Biochemist: The target is a PIN domain-containing protein from unclassified Euryarchaeota, possibly just one domain of it: MVKLFVDANTLVSGLVFEGNERLLLDFARLGVCELVINEYVREEVREVLSRPHLGLSERERGGAMALLARCVTILEDPPAEAVGAARGRLPDKDDVPVLVGFERSGCDFLVTGDRDIREHVPKAITTRAALRRVLSDIESG

The starting binder is a nanobody, numbered sequentially along its chain: QVQLVESGGGLVQAGGSLRLSCAASGFTFDNYINAWYRQAPGKEREWVAAINSNDGSAKYADSVKGRFTISRDNAKNTVYLQMNSLKPEDTAVYYCYVNSRDEYWGQGTQVTVSA

Folding the sequences together gives this model.
Amino acid sequence: MVKLFVDANTLVSGLVFEGNERLLLDFARLGVCELVINEYVREEVREVLSRPHLGLSERERGGAMALLARCVTILEDPPAEAVGAARGRLPDKDDVPVLVGFERSGCDFLVTGDRDIREHVPKAITTRAALRRVLSDIESG
Amino acid sequence: QVQLVESGGGLVQAGGSLRLSCAASGFTFDNYINAWYRQAPGKEREWVAAINSNDGSAKYADSVKGRFTISRDNAKNTVYLQMNSLKPEDTAVYYCYVNSRDEYWGQGTQVTVSA
């Protein structure tokens, strides 16, 4: 079973739209793959969904957070020392907790739309690539 | 640095059509939400439509559903708002918006729909 660490923007896209990111969430809810995040990513999702300019009602935001909880495993954040030690590995310091979280999670891949992360992290992949790996895994076994 | 540049606004008669464009640059994210907002004189800025940059999934405010279409050309890194069957109440400054890790706004483009 493919195990994927997922960034906040990918999750928000799946929670708001009915596209490829939603399909990934549905696969996780059905037990076809495992999606993993940490508390840092969960808080980012909550903050983004709370922005009034996304056109979501309070009920829709609550439903989205409930759906997220059914689709993901949530790990503790990495120690501040581990994040601090990794600050120079990525251009944006706010991406470092996601990278360190992924590396400590035992996941096969990091799913992100951030091109800078994918250029620096060999196991960082797009949503489309993640879906291809999940579908390939189903076909093999 | 992210820049958003809107174009395509103008004056049009009720029942007419306009196509707004928003060219984006400076992004390192492939997966972000583009949206259009509008603000009529004396009113708060309101959400109009949103699109997922990755696969083109879209959502619309009830007031424009069936009349407006949001779309994206990934090769040009440009999002569009096709506005059909325009009404005087659609008169507003239309703003392009990107929601990634941070929020980005365009300068706005005026749309005026005459009776």

Which part of the target are we looking at?

Structural biologist: A mostly helical surface. It includes the target's N9, S13, F17, E18 and E21, a stretch from R51 to G55, and the acidic E44, D92, D94 and D95. Every structure and change in binding here is a computational prediction, not a measurement. Each variant is compared with the template, the best design so far. Initially that is the starting nanobody, which the model cannot place on the target with confidence.

Biochemist: What does N31E+I33R+I51Y do to the binder?

Structural biologist: It changes two CDR1 residues and one in CDR2, none with known contacts. Predicted affinity is lower. The variant has no reliable placement either, so I cannot give a structural reason.

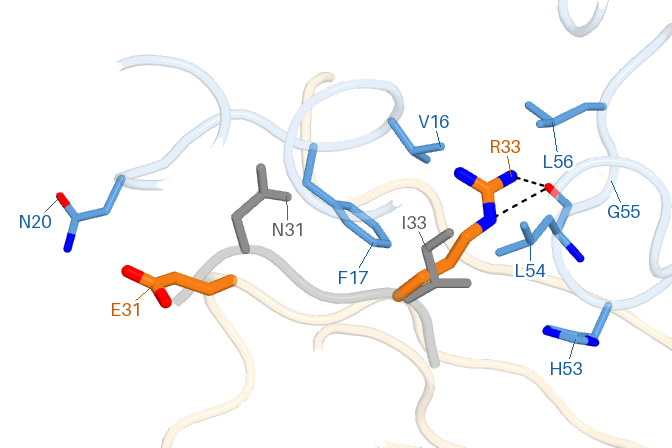
I33R and N31E near the target's F17, H53 and L54, with the old binder overlaid on the new pose, old side chains gray, new ones orange and target residues blue. The close-ups each come from a single predicted structure, whose polar contacts are dashed; the description keeps to bonds found in a majority of the models.

Biochemist: And T28V+N52R+R101H, one mutation in each CDR?

Structural biologist: With no known partners for the old residues, there is little to go on. The variant is less likely to bind, by the model, and its position remains uncertain.

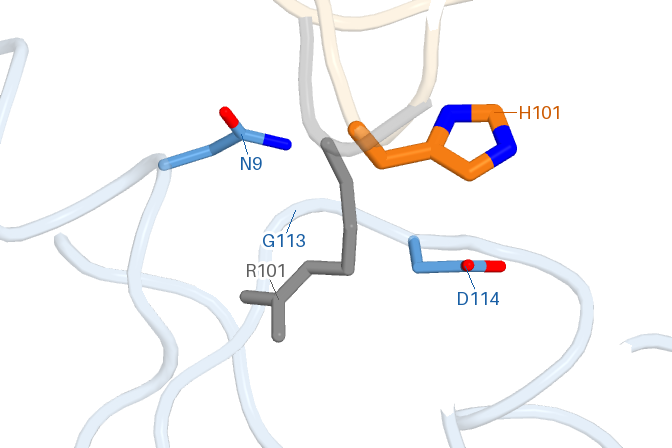
R101H near the target's N9, G113 and D114, with the old binder overlaid on the new pose.

Biochemist: Suppose R101H comes with different CDR1 mutations, as T28I+N31D+R101H?

Structural biologist: This is predicted to diminish binding. It shifts the loops toward negative charge, but without a trustworthy pose before or after, I cannot say whether that matters.

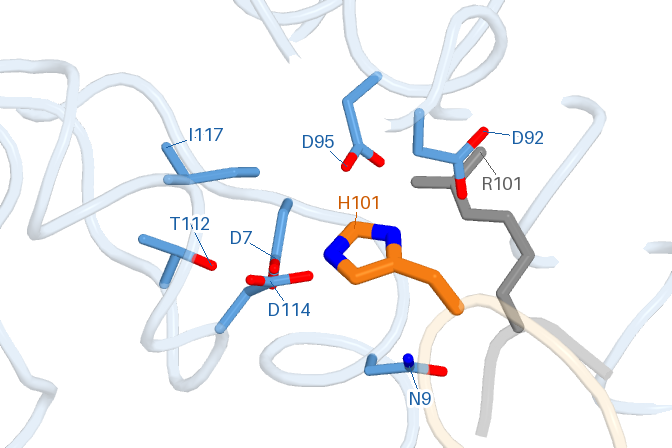
R101H with the target's D92, D95 and D114.

Biochemist: What about D55E+Y97W+R101S?

Structural biologist: That lengthens an acid in CDR2, and in CDR3 it enlarges a ring and removes a positive charge. Predicted affinity falls, and the nanobody still finds no definite place to sit.

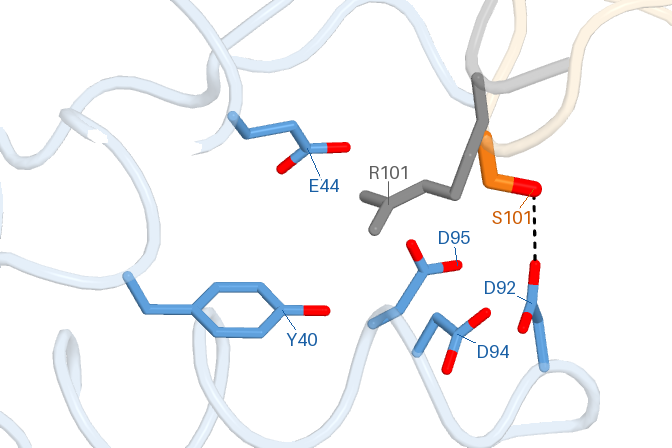
R101S with the target's E44, D92, D94 and D95.

Biochemist: Does adding positive charge with D30R+Y97R change anything?

Structural biologist: The arginines replace a CDR1 acid and a CDR3 aromatic, whose partners are unknown. The model makes binding less likely, with no dependable contacts to explain why.

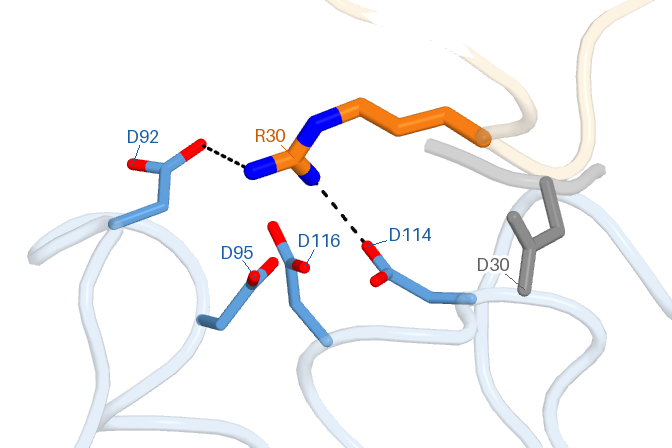
D30R near the target's D92, D95 and D114, with the old binder overlaid on the new pose.

Biochemist: How about a more hydrophobic set, D30Y+I51L+Y97F?

Structural biologist: It touches all three CDRs, and predicted affinity is lower. The pose stays unresolved, so this says little about any single side chain.

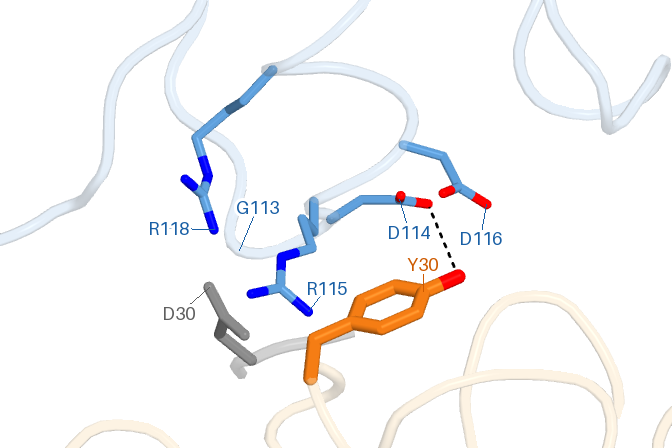
D30Y with the target's D114, R115 and R118.

Biochemist: And N31K+N52W+S57N?

Structural biologist: These replace small polar residues in CDR1 and CDR2 with larger ones. The combination is predicted to diminish binding, again with no credible pose on either side of the comparison. The starting nanobody remains the template.

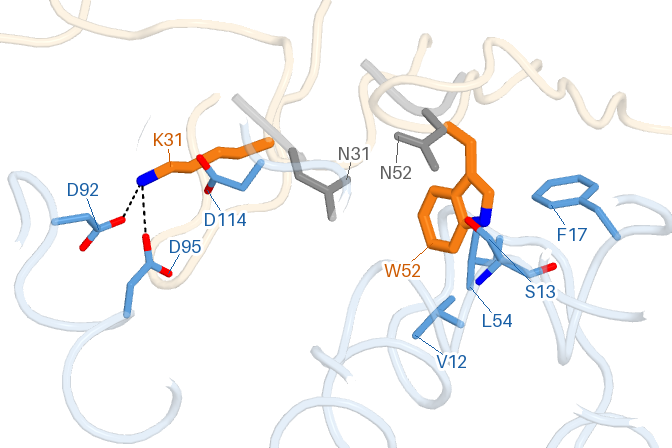
N31K and N52W near the target's F17, L54 and D95, with the old binder overlaid on the new pose.

Biochemist: What happens with S53K+N99D?

Structural biologist: A CDR2 serine becomes basic and a CDR3 asparagine becomes acidic, neither having had assignable contacts. Predicted affinity is much higher, and a confident pose appears. The binder's K53 hydrogen-bonds to the target's N9 and lies against E21. The binder's D99 forms a salt bridge with the target's R51, and both hydrogen-bonds to and packs against its H53. Each new charge sits by an opposite one, which plausibly fixes the orientation, though I cannot divide the credit. This becomes the template.

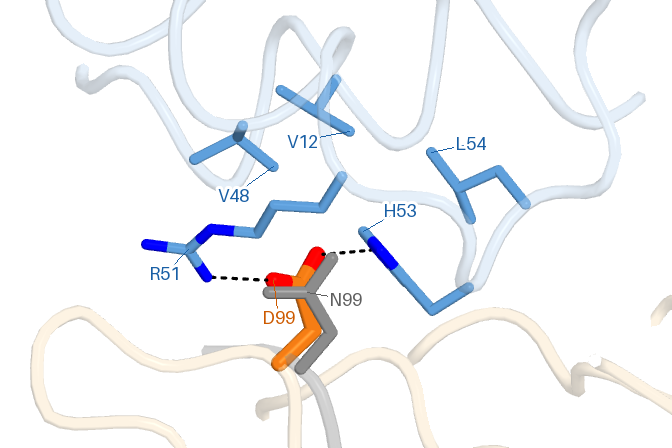
N99D with the target's V48, R51, H53 and L54.

Biochemist: From there, what does F29I+N54G+A58T do?

Structural biologist: The binder's F29 in CDR1 and N54 in CDR2 have no lasting contacts, and A58 in CDR2 only grazes the target's F17. The modelled interface improves, and all three mutations are kept. None of the new residues holds a steady contact, but others shift. The binder's I33 now meets the target's S13, its A35 meets H53, and its G26 backbone hydrogen-bonds to R115. Meanwhile the binder's I33 and W47 leave the target's L54, and W47 also leaves G55. The benefit may be indirect, through loop shape.

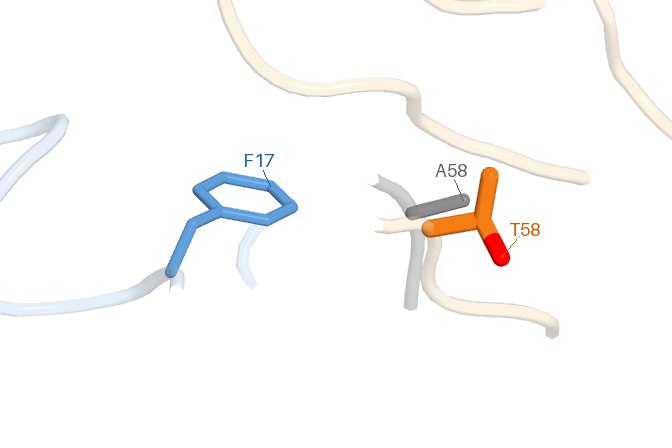
A58T with the target's F17.

Biochemist: What about I33R+Y97R on this template?

Structural biologist: The binder's I33 rests against the target's S13 and F17, while its Y97 hydrogen-bonds to R51 and packs against H53. The variant is far less likely to bind, by the model, and the pose dissolves into uncertainty. A long, charged side chain probably fits poorly against the target's F17, and another would sit beside the positive R51. Either could be responsible.

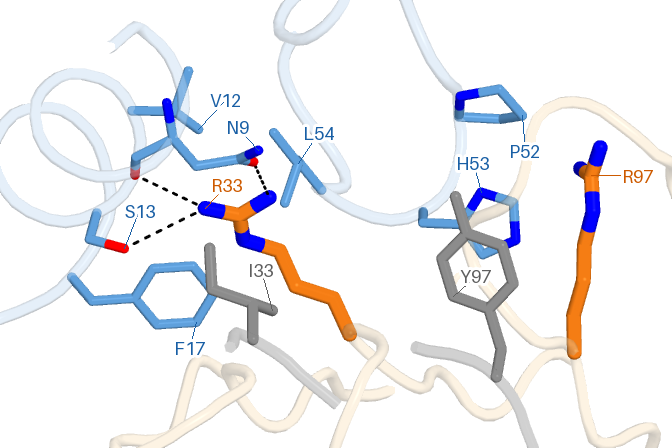
I33R and Y97R with the target's S13, F17 and H53.

Biochemist: And D55E+R101P+E103Q?

Structural biologist: The binder's D55 just brushes the target's R128. In CDR3, R101 forms salt bridges with the target's E44 and D95 and lies against D94, while E103 pairs with the target's R51. Predicted affinity drops sharply, and no reliable pose remains. Removing complementary charges is the likely cause, and proline may also distort the loop.

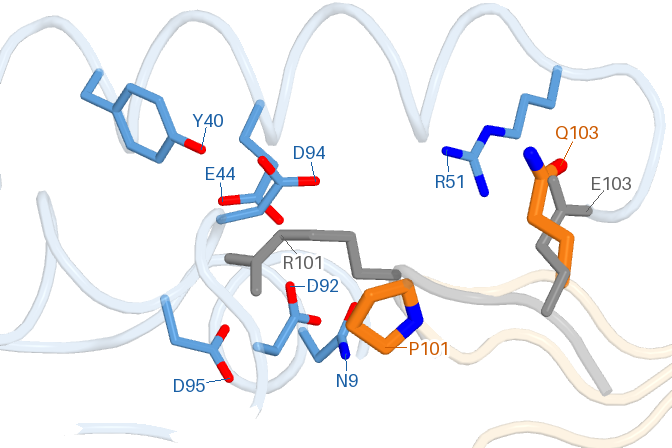
R101P and E103Q with the target's E44, R51, D94 and D95.

Biochemist: What does F27Y+G54S+D99N give?

Structural biologist: The binder's F27 in CDR1 skims the target's R115, and its G54 has no regular partner. D99 holds the target's R51 and H53, and its backbone hydrogen-bonds to N9. The modelled interface deteriorates greatly. The binder's Y27 makes no steady contact, although S54 gains a hydrogen bond to the target's E21. N99 still hydrogen-bonds to R51 and H53, but the salt bridge and the bond to N9 are gone, as are the contacts gained with F29I+N54G+A58T. I suspect a neutral amide cannot replace the charge, though the other mutations may contribute.

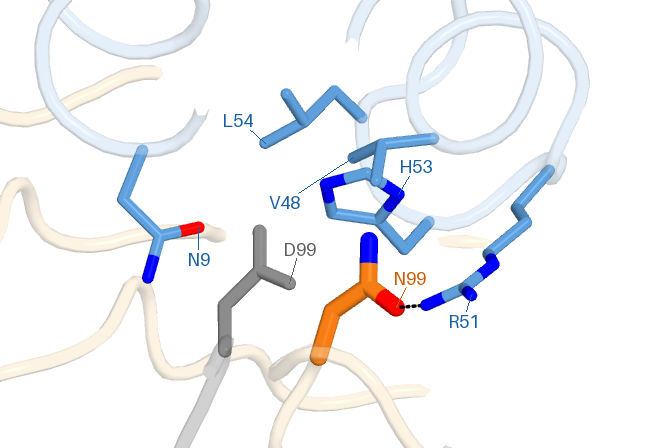
D99N with the target's N9, R51 and H53.

Biochemist: How does D55R+Y97S fare?

Structural biologist: It alters the binder's D55, with its faint touch on the target's R128, and Y97, which engages R51 and H53. This is predicted to diminish binding severely, and the placement becomes uncertain. Serine lacks tyrosine's reach and ring, so losing that packing would fit both this variant and I33R+Y97R. The charge reversal at position 55 could also matter.

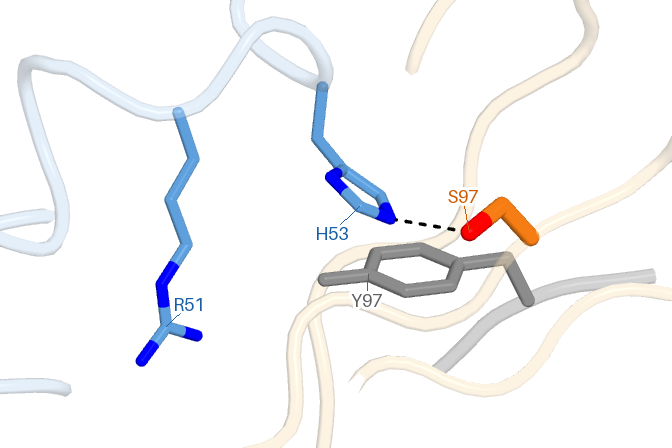
Y97S with the target's R51 and H53.

Biochemist: And N34M+D55S+D102S?

Structural biologist: The binder's N34 in CDR1 has no consistent contact, D55 is marginal, and D102 in CDR3 sits close to the target's D92, acid beside acid. Predicted affinity is higher, making this the template. The binder's M34 and S55 hold no steady contacts, and S102 only brushes D92. Relief of repulsion is a reasonable explanation, although D102S is not isolated. Elsewhere, the binder's W47 regains the target's G55, while its G26 and K53 lose hydrogen bonds to the target's R115 and T10, respectively.

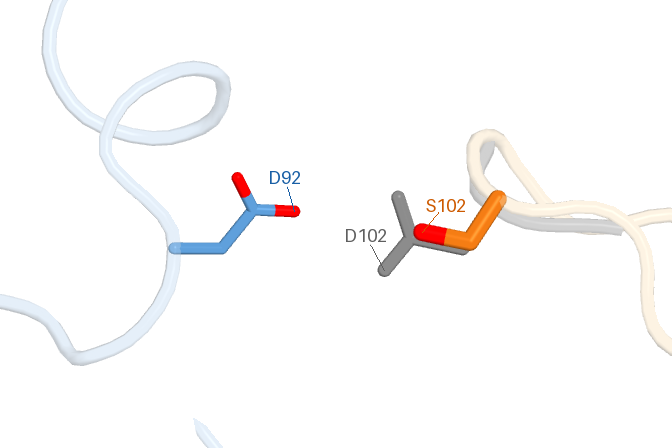
D102S with the target's D92.

Biochemist: What about K53S+D99E+S102R?

Structural biologist: The binder's K53 now lies against the target's S13 and E21, D99 holds R51 and H53, and S102 is at the edge of D92. The variant is much less likely to bind, by the model. That is despite E99 keeping the salt bridge to the target's R51 and R102 adding one to D94. The binder's S53 hardly reaches its partners, its A35 loses the target's H53, and its framework residues Y37 and W47 lose contacts with P52. Perhaps lysine's loss matters, or the longer glutamate displaces the binder. An extra salt bridge does not guarantee a better prediction.

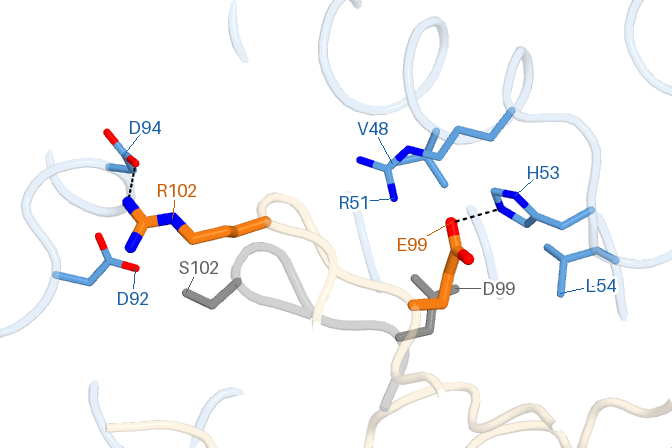
D99E and S102R with the target's R51, H53, D92 and D94.

Biochemist: What does S57D do by itself?

Structural biologist: The binder's S57 in CDR2 hydrogen-bonds to the backbone of the target's E18. The modelled interface improves, and the mutation is carried forward. D57 keeps that bond and also packs against the target's F17 and E18. Here a single mutation earns the credit. Since E18 is itself acidic, closer fit against this loop is a likelier reason than charge attraction.

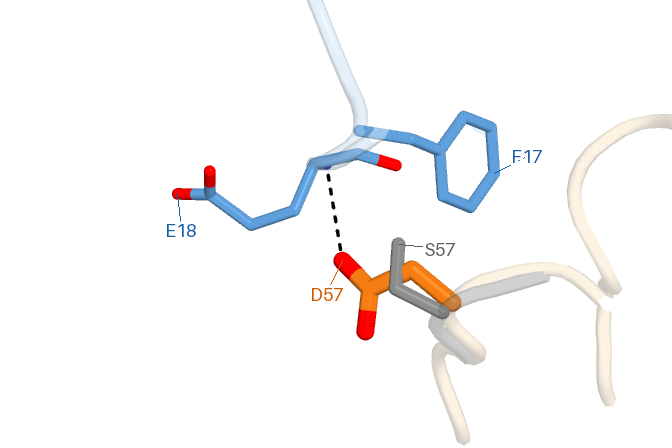
S57D with the target's F17 and E18.

Biochemist: And N52D+K53S+D99N?

Structural biologist: The binder's N52 hydrogen-bonds to the target's S13 and the E18 backbone, and packs against F17. K53 and D99 have the partners just described, including the target's N9 for the D99 backbone. Predicted affinity is far lower. The binder's D52 keeps S13 and F17, but loses the E18 bond and brings a negative charge near the target's E21, just as the neighboring lysine disappears. S53 makes only glancing contact, and N99 again lacks the salt bridge and the bond to N9. A new bond from the binder's S55 to the E18 backbone apparently cannot offset the poorer charge matching.

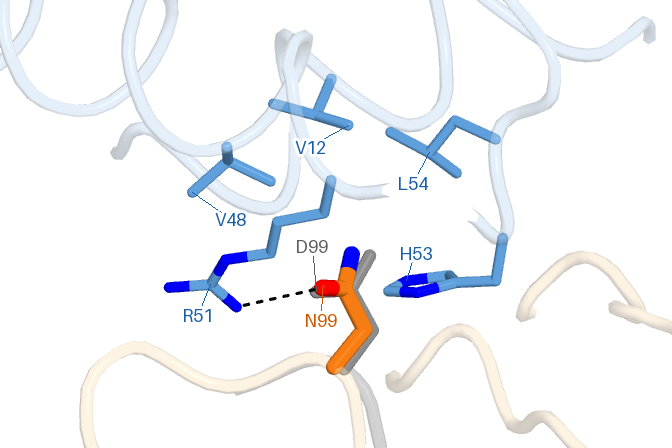
D99N with the target's V48, R51 and H53.

Biochemist: What if N52 stays, in K53S+D57S+D99N?

Structural biologist: This removes the side chains lying against the target's S13 and E21, fitting against F17 and E18, and pairing with R51. The modelled interface deteriorates markedly. The binder's S53 only grazes S13, S57 keeps the backbone bond and F17 but stops packing on E18, and N99 hydrogen-bonds to R51 without a salt bridge. Framework contacts around the target's P52 and H53 also rearrange. The mutations undo both S53K+N99D and S57D, so the result supports their combined value without separating them.

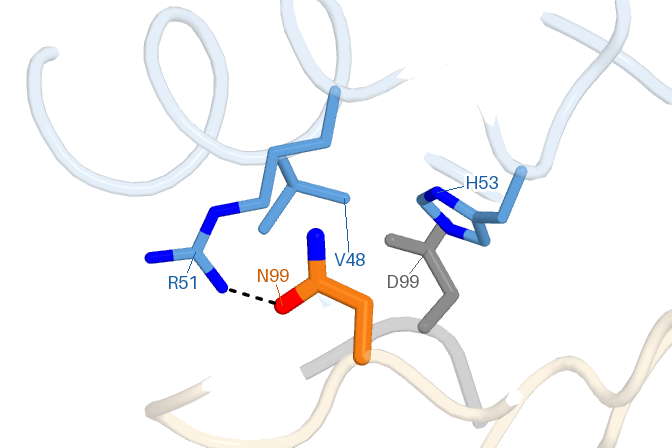
D99N near the target's V48, R51 and H53, with the old binder overlaid on the new pose.

Biochemist: Which design comes out best overall?

Structural biologist: The template reached with S57D, which carries F29I+N34M+S53K+N54G+D55S+S57D+A58T+N99D+D102S. It has a confident modelled interface and much higher predicted affinity than the start. Its sequence is: QVQLVESGGGLVQAGGSLRLSCAASGFTIDNYIMAWYRQAPGKEREWVAAINKGSGDTKYADSVKGRFTISRDNAKNTVYLQMNSLKPEDTAVYYCYVDSRSEYWGQGTQVTVSA

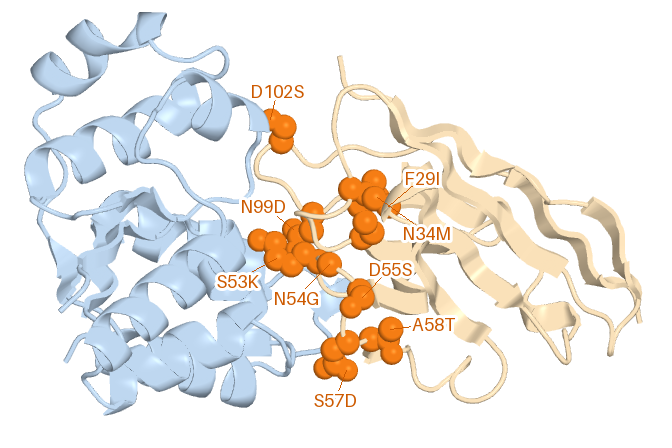
The whole final complex, with the target pale blue, the binder pale orange and side chains that differ from the start as orange spheres.

Biochemist: So what does this target want from a binder?

Structural biologist: The predictions favor charges matched to their surroundings. In CDR3, that means aspartate at 99 for the target's R51 and H53, arginine at 101 for the acidic E44, D92 and D95, and a small neutral residue at 102. The binder's Y97 and E103 also engage R51. Around the target's P52 and H53, the binder supplies aromatic packing from Y37, W47 and Y97, with small alanines at 35 and 50.

On the other side, the predictions favor hydrophobic isoleucine at 33 against the target's F17, asparagine at 52 for S13 and the E18 backbone, lysine at 53 by E21, and aspartate at 57 against F17 and E18.

They disfavor combinations that neutralize or lengthen D99, shorten K53, remove R101, replace Y97, put arginine at 33, or place an acid at 52 or 102, near the target's own acids. Only S57D is tested alone, so the other preferences are inferences from grouped mutations and modelled contacts.